The target was a CRM domain-containing protein from Methanomicrobiaceae.

Target sequence: MSRRELNKELNELKATVWIGKNGIGESTVEEIKRQIKDSGTIKIKWLRSTDVNPEDIADKTGSTLVQTRGRTMVLQKRKK

Starting nanobody, numbered sequentially along the chain: EVQLVESGGGLVQAGGSLRLSCVASGIPSISLLLAWYRQPPGNERDWVATILGDNPSYADSVKGRFTVSRDNAKNTLYLQMNSLEPEDTATYYCWDNIRGIWGQGTLVTVSS

This is the structural model for those sequences.
């Protein structure tokens, strides 16, 4: 299974979390955690003006960073 | 038209095993991001497992007991359920989040 095919499908995944110019607050981190617990995999999108570190968000939410592309990231529930 | 069809549900005693299948039709290849959900009687639909390519993830309640897998040649997603408990009783659904389609569901009943 090629990485190119996986990324192409993930590009079509609908974002369910948007991070605005106020950045990542505690409520946004909790929403990300809840969605990962409820679905296993989510896509997050942010504004061009927002300073977002995808690896930091993955760490804060206990998830695996699967893809970053432009101003989007895909997180998956971490194996224990 | 793209359709997902689950099968393999049934009545099983606690401690038993079942293997569910979800076959996709109407497309040349099944999506790489697929999931299993379940809806216990009278309750909301709960996430069970997701497979992204060949990388699975599981809800805490089923980890170690359930295994999700895929066979791309058969356009089929599987859920192997072991050590079944009465709390696993539910209608199990296949979900393609990319296409936004659900299967019809297959009922699993676990008796004590």
């Amino acid at each position: 299974m090629s990485r190119r095919e996986l990324n192409k499908e993930l590009n079509e995944l609908k974002a369910t979390v948007w991070i605005g110019k106020n950045g990542i607050g505690e409520s946004t981190v909790e929403e990300i955690k809840r969605q990962i617990k409820d679905s296993g995999t989510i896509k997050i999108k942010w504004l061009r003006s927002t300073d977002v570190n995808p690896e930091d968000i993955a760490d804060k939410t206990g998830s695996t960073l699967v893809q970053t592309r432009g101003r989007t990231m895909v997180l998956q529930k971490r194996k224990k | 038209e793209v359709q997902l069809v689950e099968s393999g549900g049934g009545l099983v005693q606690a401690g038993g095993s079942l293997r569910l299948s979800c076959v996709a039709s109407g497309i040349p290849s099944i999506s790489l991001l697929l999931a299993w959900y379940r809806q216990p009687p009278g309750n909301e639909r709960d996430w069970v497992a997701t497979i992204l390519g060949d990388n699975p993830s599981y809800a805490d309640s089923v980890k170690g007991r359930f295994t999700v897998s895929r066979d791309n040649a058969k356009n089929t997603l599987y859920l192997q359920m072991n050590s079944l408990e009465p709390e696993d009783t539910a209608t199990y659904y296949c979900w393609d989040n990319i296409r936004g389609i659900w299967g019809q569901g297959t009922l699993v009943t676990v008796s004590s």

Every structure and binding outcome here was predicted by computer, and none was measured.

The first mutant was S31→F + S57→Y, made on the starting nanobody as template. In the binder, S31 of CDR1 had grazed the target's E9, and S57 of CDR2 had brushed G40, Q76 and K77. It ranked far lower than the template. No reliable binding position emerged, so there were no new contacts to read. One or both rings may have needed more room than the serines left.

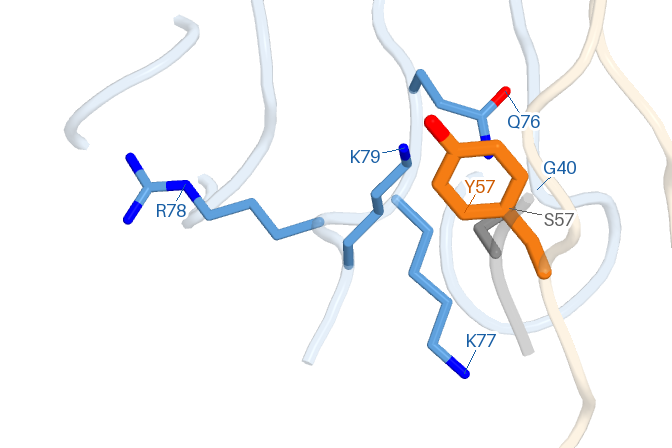
S57→Y near the target's G40, Q76, K77 and K79, with the old side chain gray, the new one orange and target residues blue. Here and below, any dashes link polar atoms that lie close in one sampled model; the description keeps to bonds found in a majority of the models.

In P56→T + N97→K, the binder's P56 had rested against the target's K79, and N97 of CDR3 against L13. The ranking was about unchanged, and the template stayed. T56 only skimmed Q76, while K97 kept the L13 contact and hydrogen-bonded to the backbone of T41. The gain at one site may have offset the loss at the other.

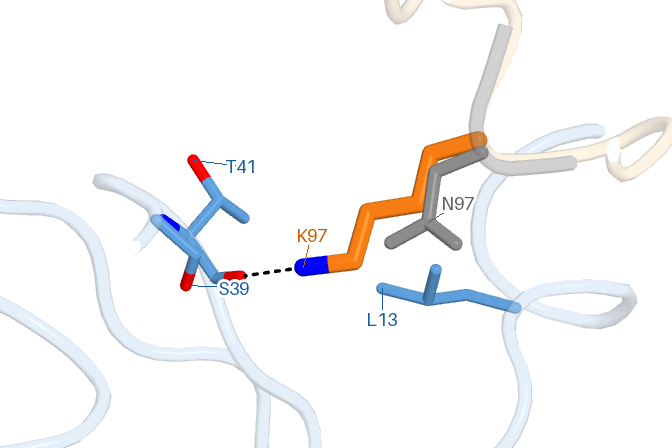
N97→K beside the target's L13, S39 and T41.

Next came S31→K + L52→Y. The binder's S31 had been at the edge of the target's E9, whereas L52 of CDR2 had nestled among L6, L10, V66 and Q76. This mutant ranked far lower and could not be placed on the target with confidence. Tyrosine may have been too large and polar for that mostly hydrophobic patch, although the lysine could equally have been responsible.

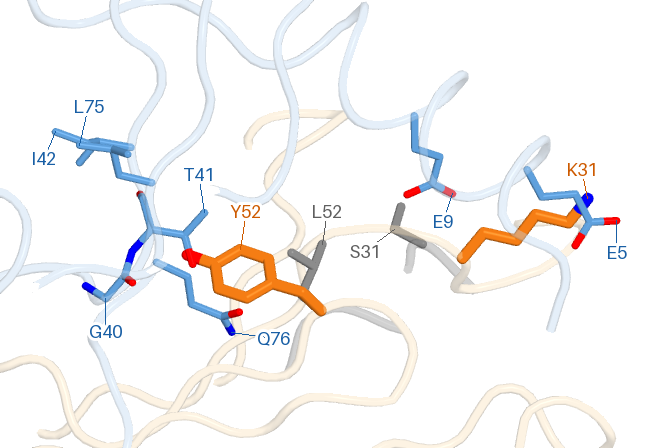
L52→Y + S31→K laid onto the template's pose, near the target's E5, E9, T41, L75 and Q76.

S31→Y + T50→S paired the serine near the target's E9 with a CDR2 threonine that had hydrogen-bonded to the backbone of the target's S39. The pair ranked far below the template, with no dependable pose. Serine retains the hydroxyl of threonine, so crowding at 31 seemed the likelier cause, but the lost methyl group could not be excluded.

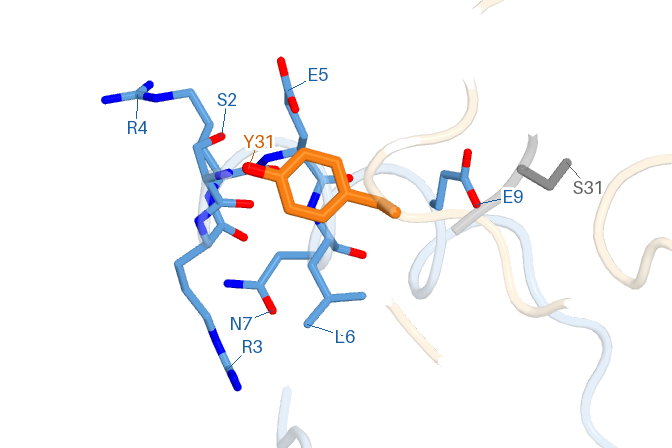
S31→Y laid onto the template's pose, near the target's E5, L6 and E9.

G53→Y + P56→D altered CDR2, where G53 had lain lightly against the target's M1 and L6, and P56 against K79. The mutant ranked level with the template and was not kept. Y53 leaned on M1 and L6 and hydrogen-bonded to the M1 backbone, and D56 formed a salt bridge with K79. The binder's L52 lost the target's L10, however, so peripheral gains may have been paid for in hydrophobic packing.

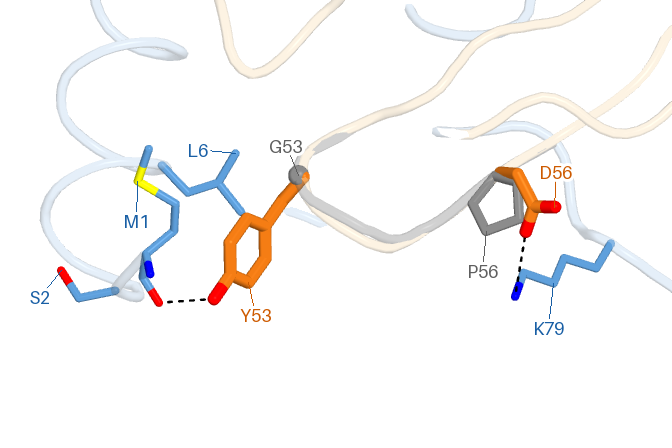
G53→Y + P56→D with the target's M1, S2, L6 and K79.

For L32→I + Y58→W, the old leucine had covered the target's M1, E5, L6 and E9, with a backbone hydrogen bond to E9. The binder's Y58 had bonded through its backbone to K77. The ranking hardly moved, leaving the template in place. Both backbone bonds survived, which probably explained the tolerance, since neither required a particular side chain. I32 no longer reached E5, and the binder's N97 slipped off L13.

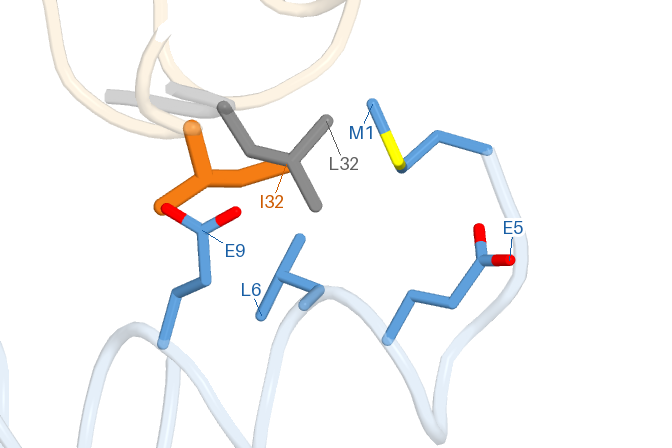
L32→I against the target's M1, E5, L6 and E9.

N55→S + S57→V followed. The binder's N55 had made a backbone hydrogen bond to the target's Q76, and S57 had only glancing contact with G40, Q76 and K77. This mutant ranked higher and became the template. S55 hydrogen-bonded to K79, and V57 settled against Q76 and K77. Elsewhere, the binder's L33 gained a backbone bond to E9, while L52 let go of V66 and Q76. A compact, β-branched valine plausibly suited this strand of the target, but the two swaps were not separated.

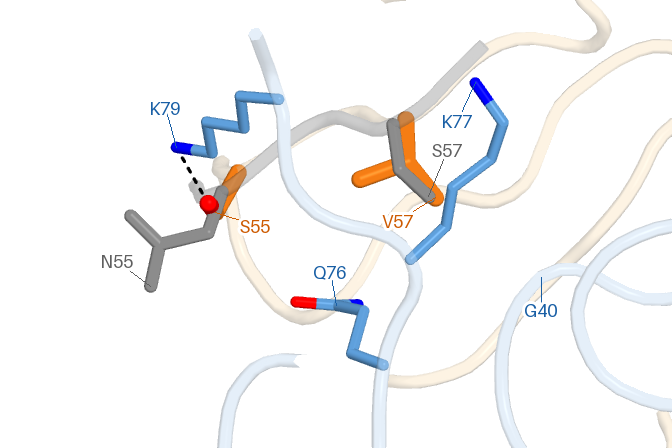
S57→V + N55→S beside the target's G40, Q76, K77 and K79.

G53→W + D54→Y put aromatics where the binder's G53 had skimmed the target's M1 and L6, and D54 had just reached M1. It ranked lower. W53 lay against M1, S2 and L6, but Y54 found no lasting partner. In CDR1, L32 lost E5 and L33 lost its backbone bond to E9, suggesting that the added bulk had nudged the target's helix away from that loop.

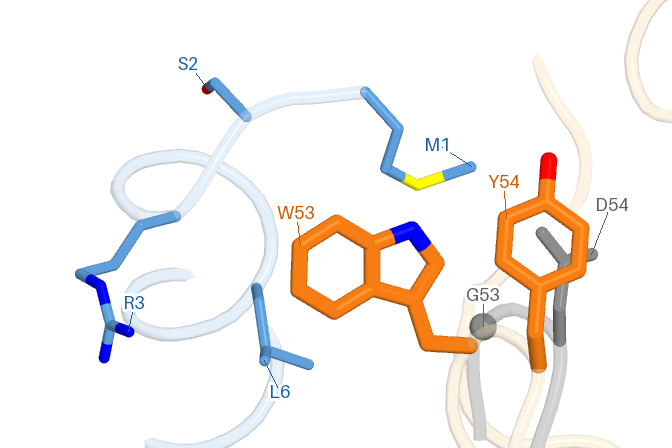
G53→W + D54→Y near the target's M1, S2, R3 and L6.

L32→I + S55→L replaced the leucine spanning the target's M1, E5, L6 and E9 and the serine bonded to K79. The ranking fell below the template's. I32 again missed E5, and L55 merely brushed Q76 and K79. The binder's L52 regained V66, but L33 lost its bond to E9. Because I32 had been tolerated in an earlier pair, the missing polar group at 55 was the more probable cost.

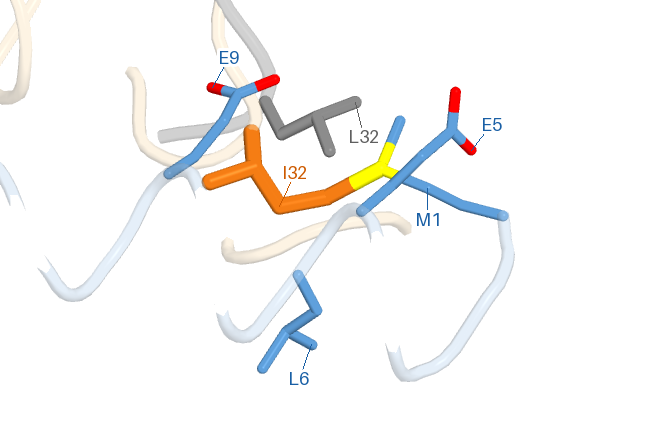
L32→I alongside the target's M1, E5, L6 and E9.

In S29→R + P56→T, the binder's S29 had made no consistent contact, and P56 by then only grazed the target's K79. Ranking higher, this mutant took over as template. R29 formed a salt bridge with E9, while T56 stayed as marginal as the proline. The binder's S55 switched its hydrogen bond from K79 to Q76, and bonds from L33 to E9 and from K63 to the K79 backbone disappeared. A long cationic side chain reaching the acidic helix was the likeliest benefit, though it was not tested alone.

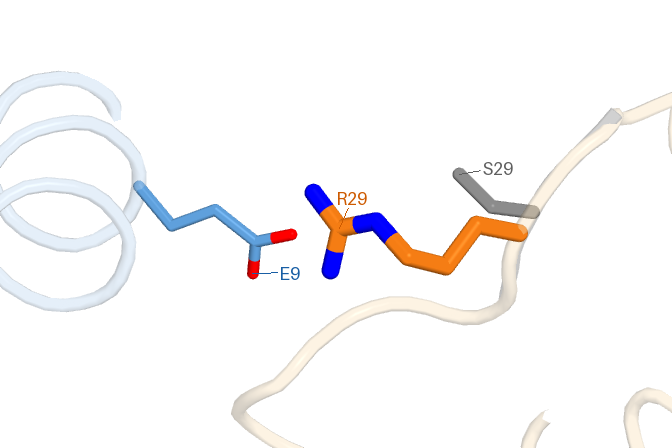
S29→R with the target's E9.

L33→W + T50→H changed the leucine lying on the target's L13 and T41 and the threonine bonded to the S39 backbone. The result ranked far lower, and the prediction settled on no trustworthy complex. Both old residues had sat close against the target, so either larger ring might have kept the surfaces apart.

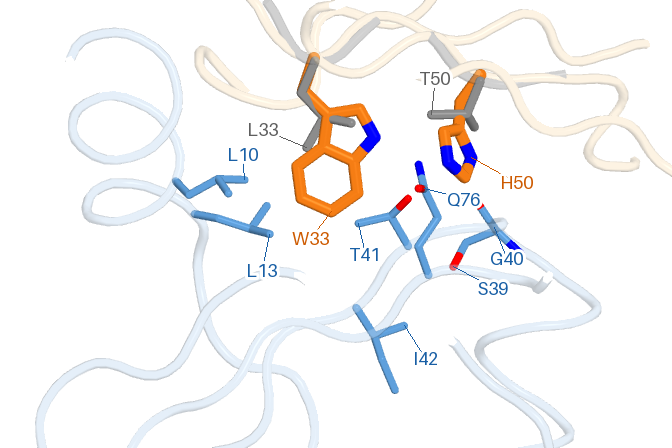
L33→W + T50→H laid onto the template's pose, near the target's L10, L13, S39 and T41.

L32→Y + L34→A involved the leucine over the target's M1, E5, L6 and E9 and a nearby one with no stable target contact. The mutant ranked higher and was carried forward as the template. Y32 preserved the packing and the backbone bond to E9, and added a hydrogen bond to E5. A34 stayed off the target. The binder's L33 recovered its bond to E9, L52 regained V66 and I98 reached E9, while N97 loosened from L13. A ring tipped with a hydroxyl seemed well matched to this partly greasy, partly acidic helix, though A34 may have helped indirectly.

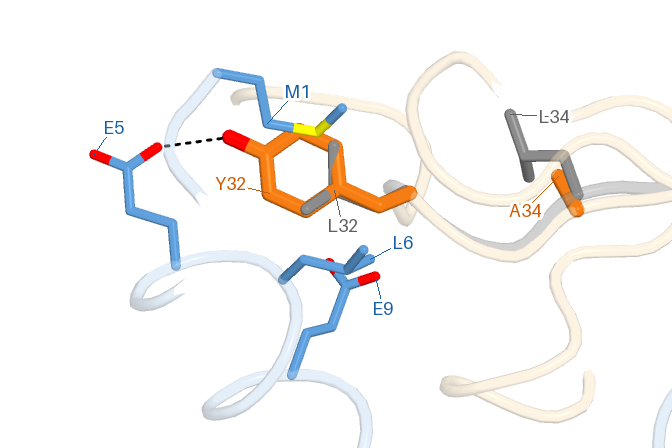
L32→Y + L34→A with the target's M1, E5, L6 and E9.

S31→Y + Y58→W returned to the serine grazing the target's E9 and the tyrosine whose backbone bonded to K77. It ranked far lower. Y31 pressed against E9, W58 kept the backbone bond, and the binder's V57 picked up G40. However, L33 lost T41 and I98 lost L13. Since W58 had been tolerated before, the ring at 31 had probably disturbed the neighboring packing.

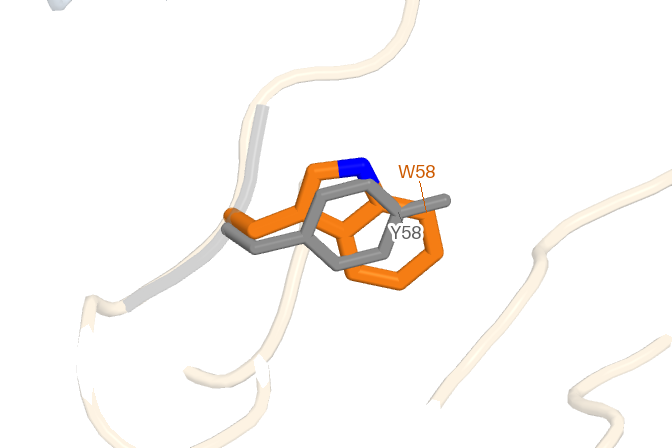
Y58→W, with no target residue close enough to be drawn.

With D54→A + N97→Q, the binder's old side chains had only skirted the target, D54 at M1 and N97 at L13. The mutant ranked about the same and was set aside. A54 remained peripheral. Q97 lay against L13 and bonded to the T41 backbone, as K97 had, but the binder's L33 lost its bond to E9. One hydrogen bond may simply have been traded for another.

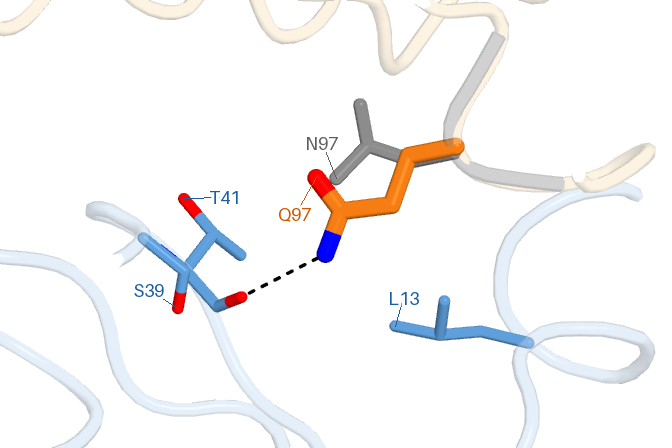
N97→Q beside the target's L13, S39 and T41.

S31→Y + G53→S replaced small residues lightly touching the target, S31 at E9 and G53 at M1 and L6. This pair ranked far beneath the template. Y31 scarcely met E9, and S53 rested on L6. The binder's Y32 gained a bond to the S2 backbone, N97 met L13 and I98 met E12. Against that, the R29–E9 salt bridge, the Y32–E5 bond and the L33–T41 contact all vanished. Bulk at 31 again appeared to have unseated CDR1.

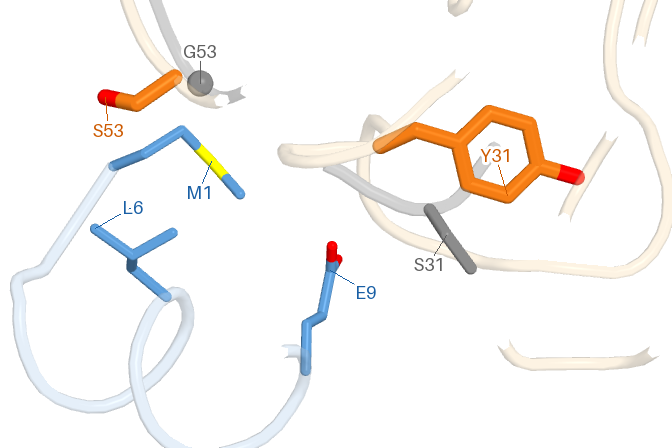
G53→S + S31→Y near the target's M1, L6 and E9.

In Y32→P + Y58→F, the binder's Y32 had covered the target's M1, E5, L6 and E9 and hydrogen-bonded to both glutamates, while Y58 had held K77 through its backbone. The ranking dropped far lower. P32 still touched M1, L6 and E9 but made neither bond, and the binder's L33 also lost its bond to E9. F58 kept its backbone bond, and S55 gained one to K79. Proline, which lacks both a backbone NH and a hydroxyl, was the probable cause.

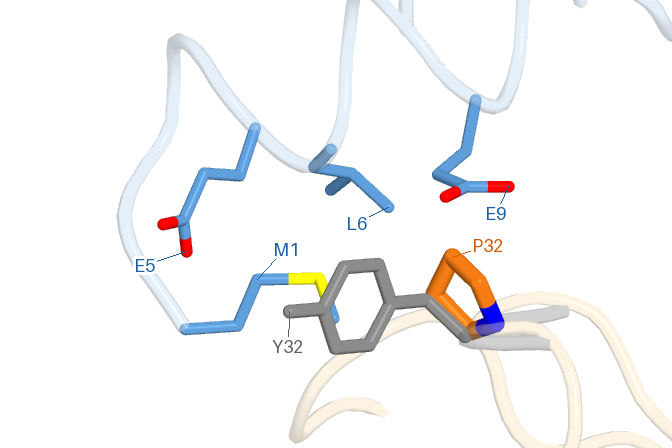
Y32→P against the target's M1, E5, L6 and E9.

The best design carried S29→R + L32→Y + L34→A + N55→S + P56→T + S57→V. It ranked far higher than the start, and its interface was predicted with confidence.

Final sequence: EVQLVESGGGLVQAGGSLRLSCVASGIPRISYLAAWYRQPPGNERDWVATILGDSTVYADSVKGRFTVSRDNAKNTLYLQMNSLEPEDTATYYCWDNIRGIWGQGTLVTVSS

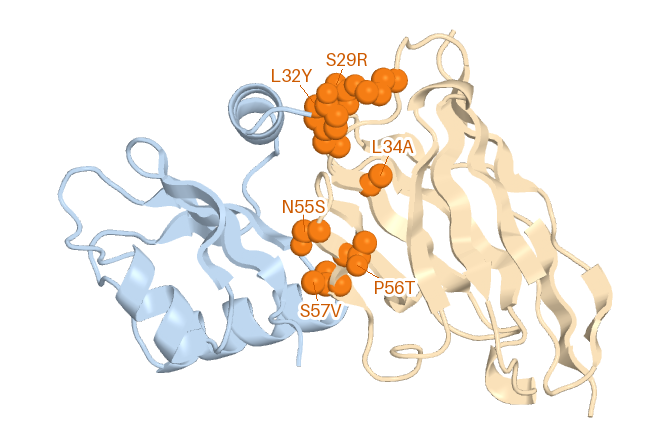
The whole final complex, with the target pale blue, the binder pale orange and side chains that differ from the start as orange spheres.

The predictions favored a binder that gripped both the target's N-terminal helix and the strand around Q76. On the helix, they favored a long cation at binder position 29 for E9, and a hydroxyl-bearing aromatic at 32 for M1, E5, L6 and E9, with the backbone at 32 and 33 free to bond to E9. Aliphatic side chains carried the hydrophobic contacts: the binder's L33 on L13 and T41, L52 on L6, L10 and V66, and I98 on E9 and L13.

Along the strand, the preference was for a small polar residue at 55 and a compact hydrophobe at 57, both facing the target's Q76. The binder's position 58 met K77 through its backbone and tolerated another aromatic in one pairing. The binder's W47 covered the target's D38, S39, G40 and K77, and T50 bonded to the S39 backbone. In the framework, D60 paired with the target's K77 and K63 lay against K80.

The clearest thing to avoid was a large residue at binder position 31, since every mutant with one ranked far lower. Proline at 32, leucine at 55, rings at 33 and 50, tyrosine at 52 and aromatics at both 53 and 54 also appeared in lower-ranked mutants, though always with a partner swap. Extra contacts from 53, 56 or 97 brought no predicted gain in binding, so the predictions favored preserving the CDR1 hold on the helix over adding contacts at the rim.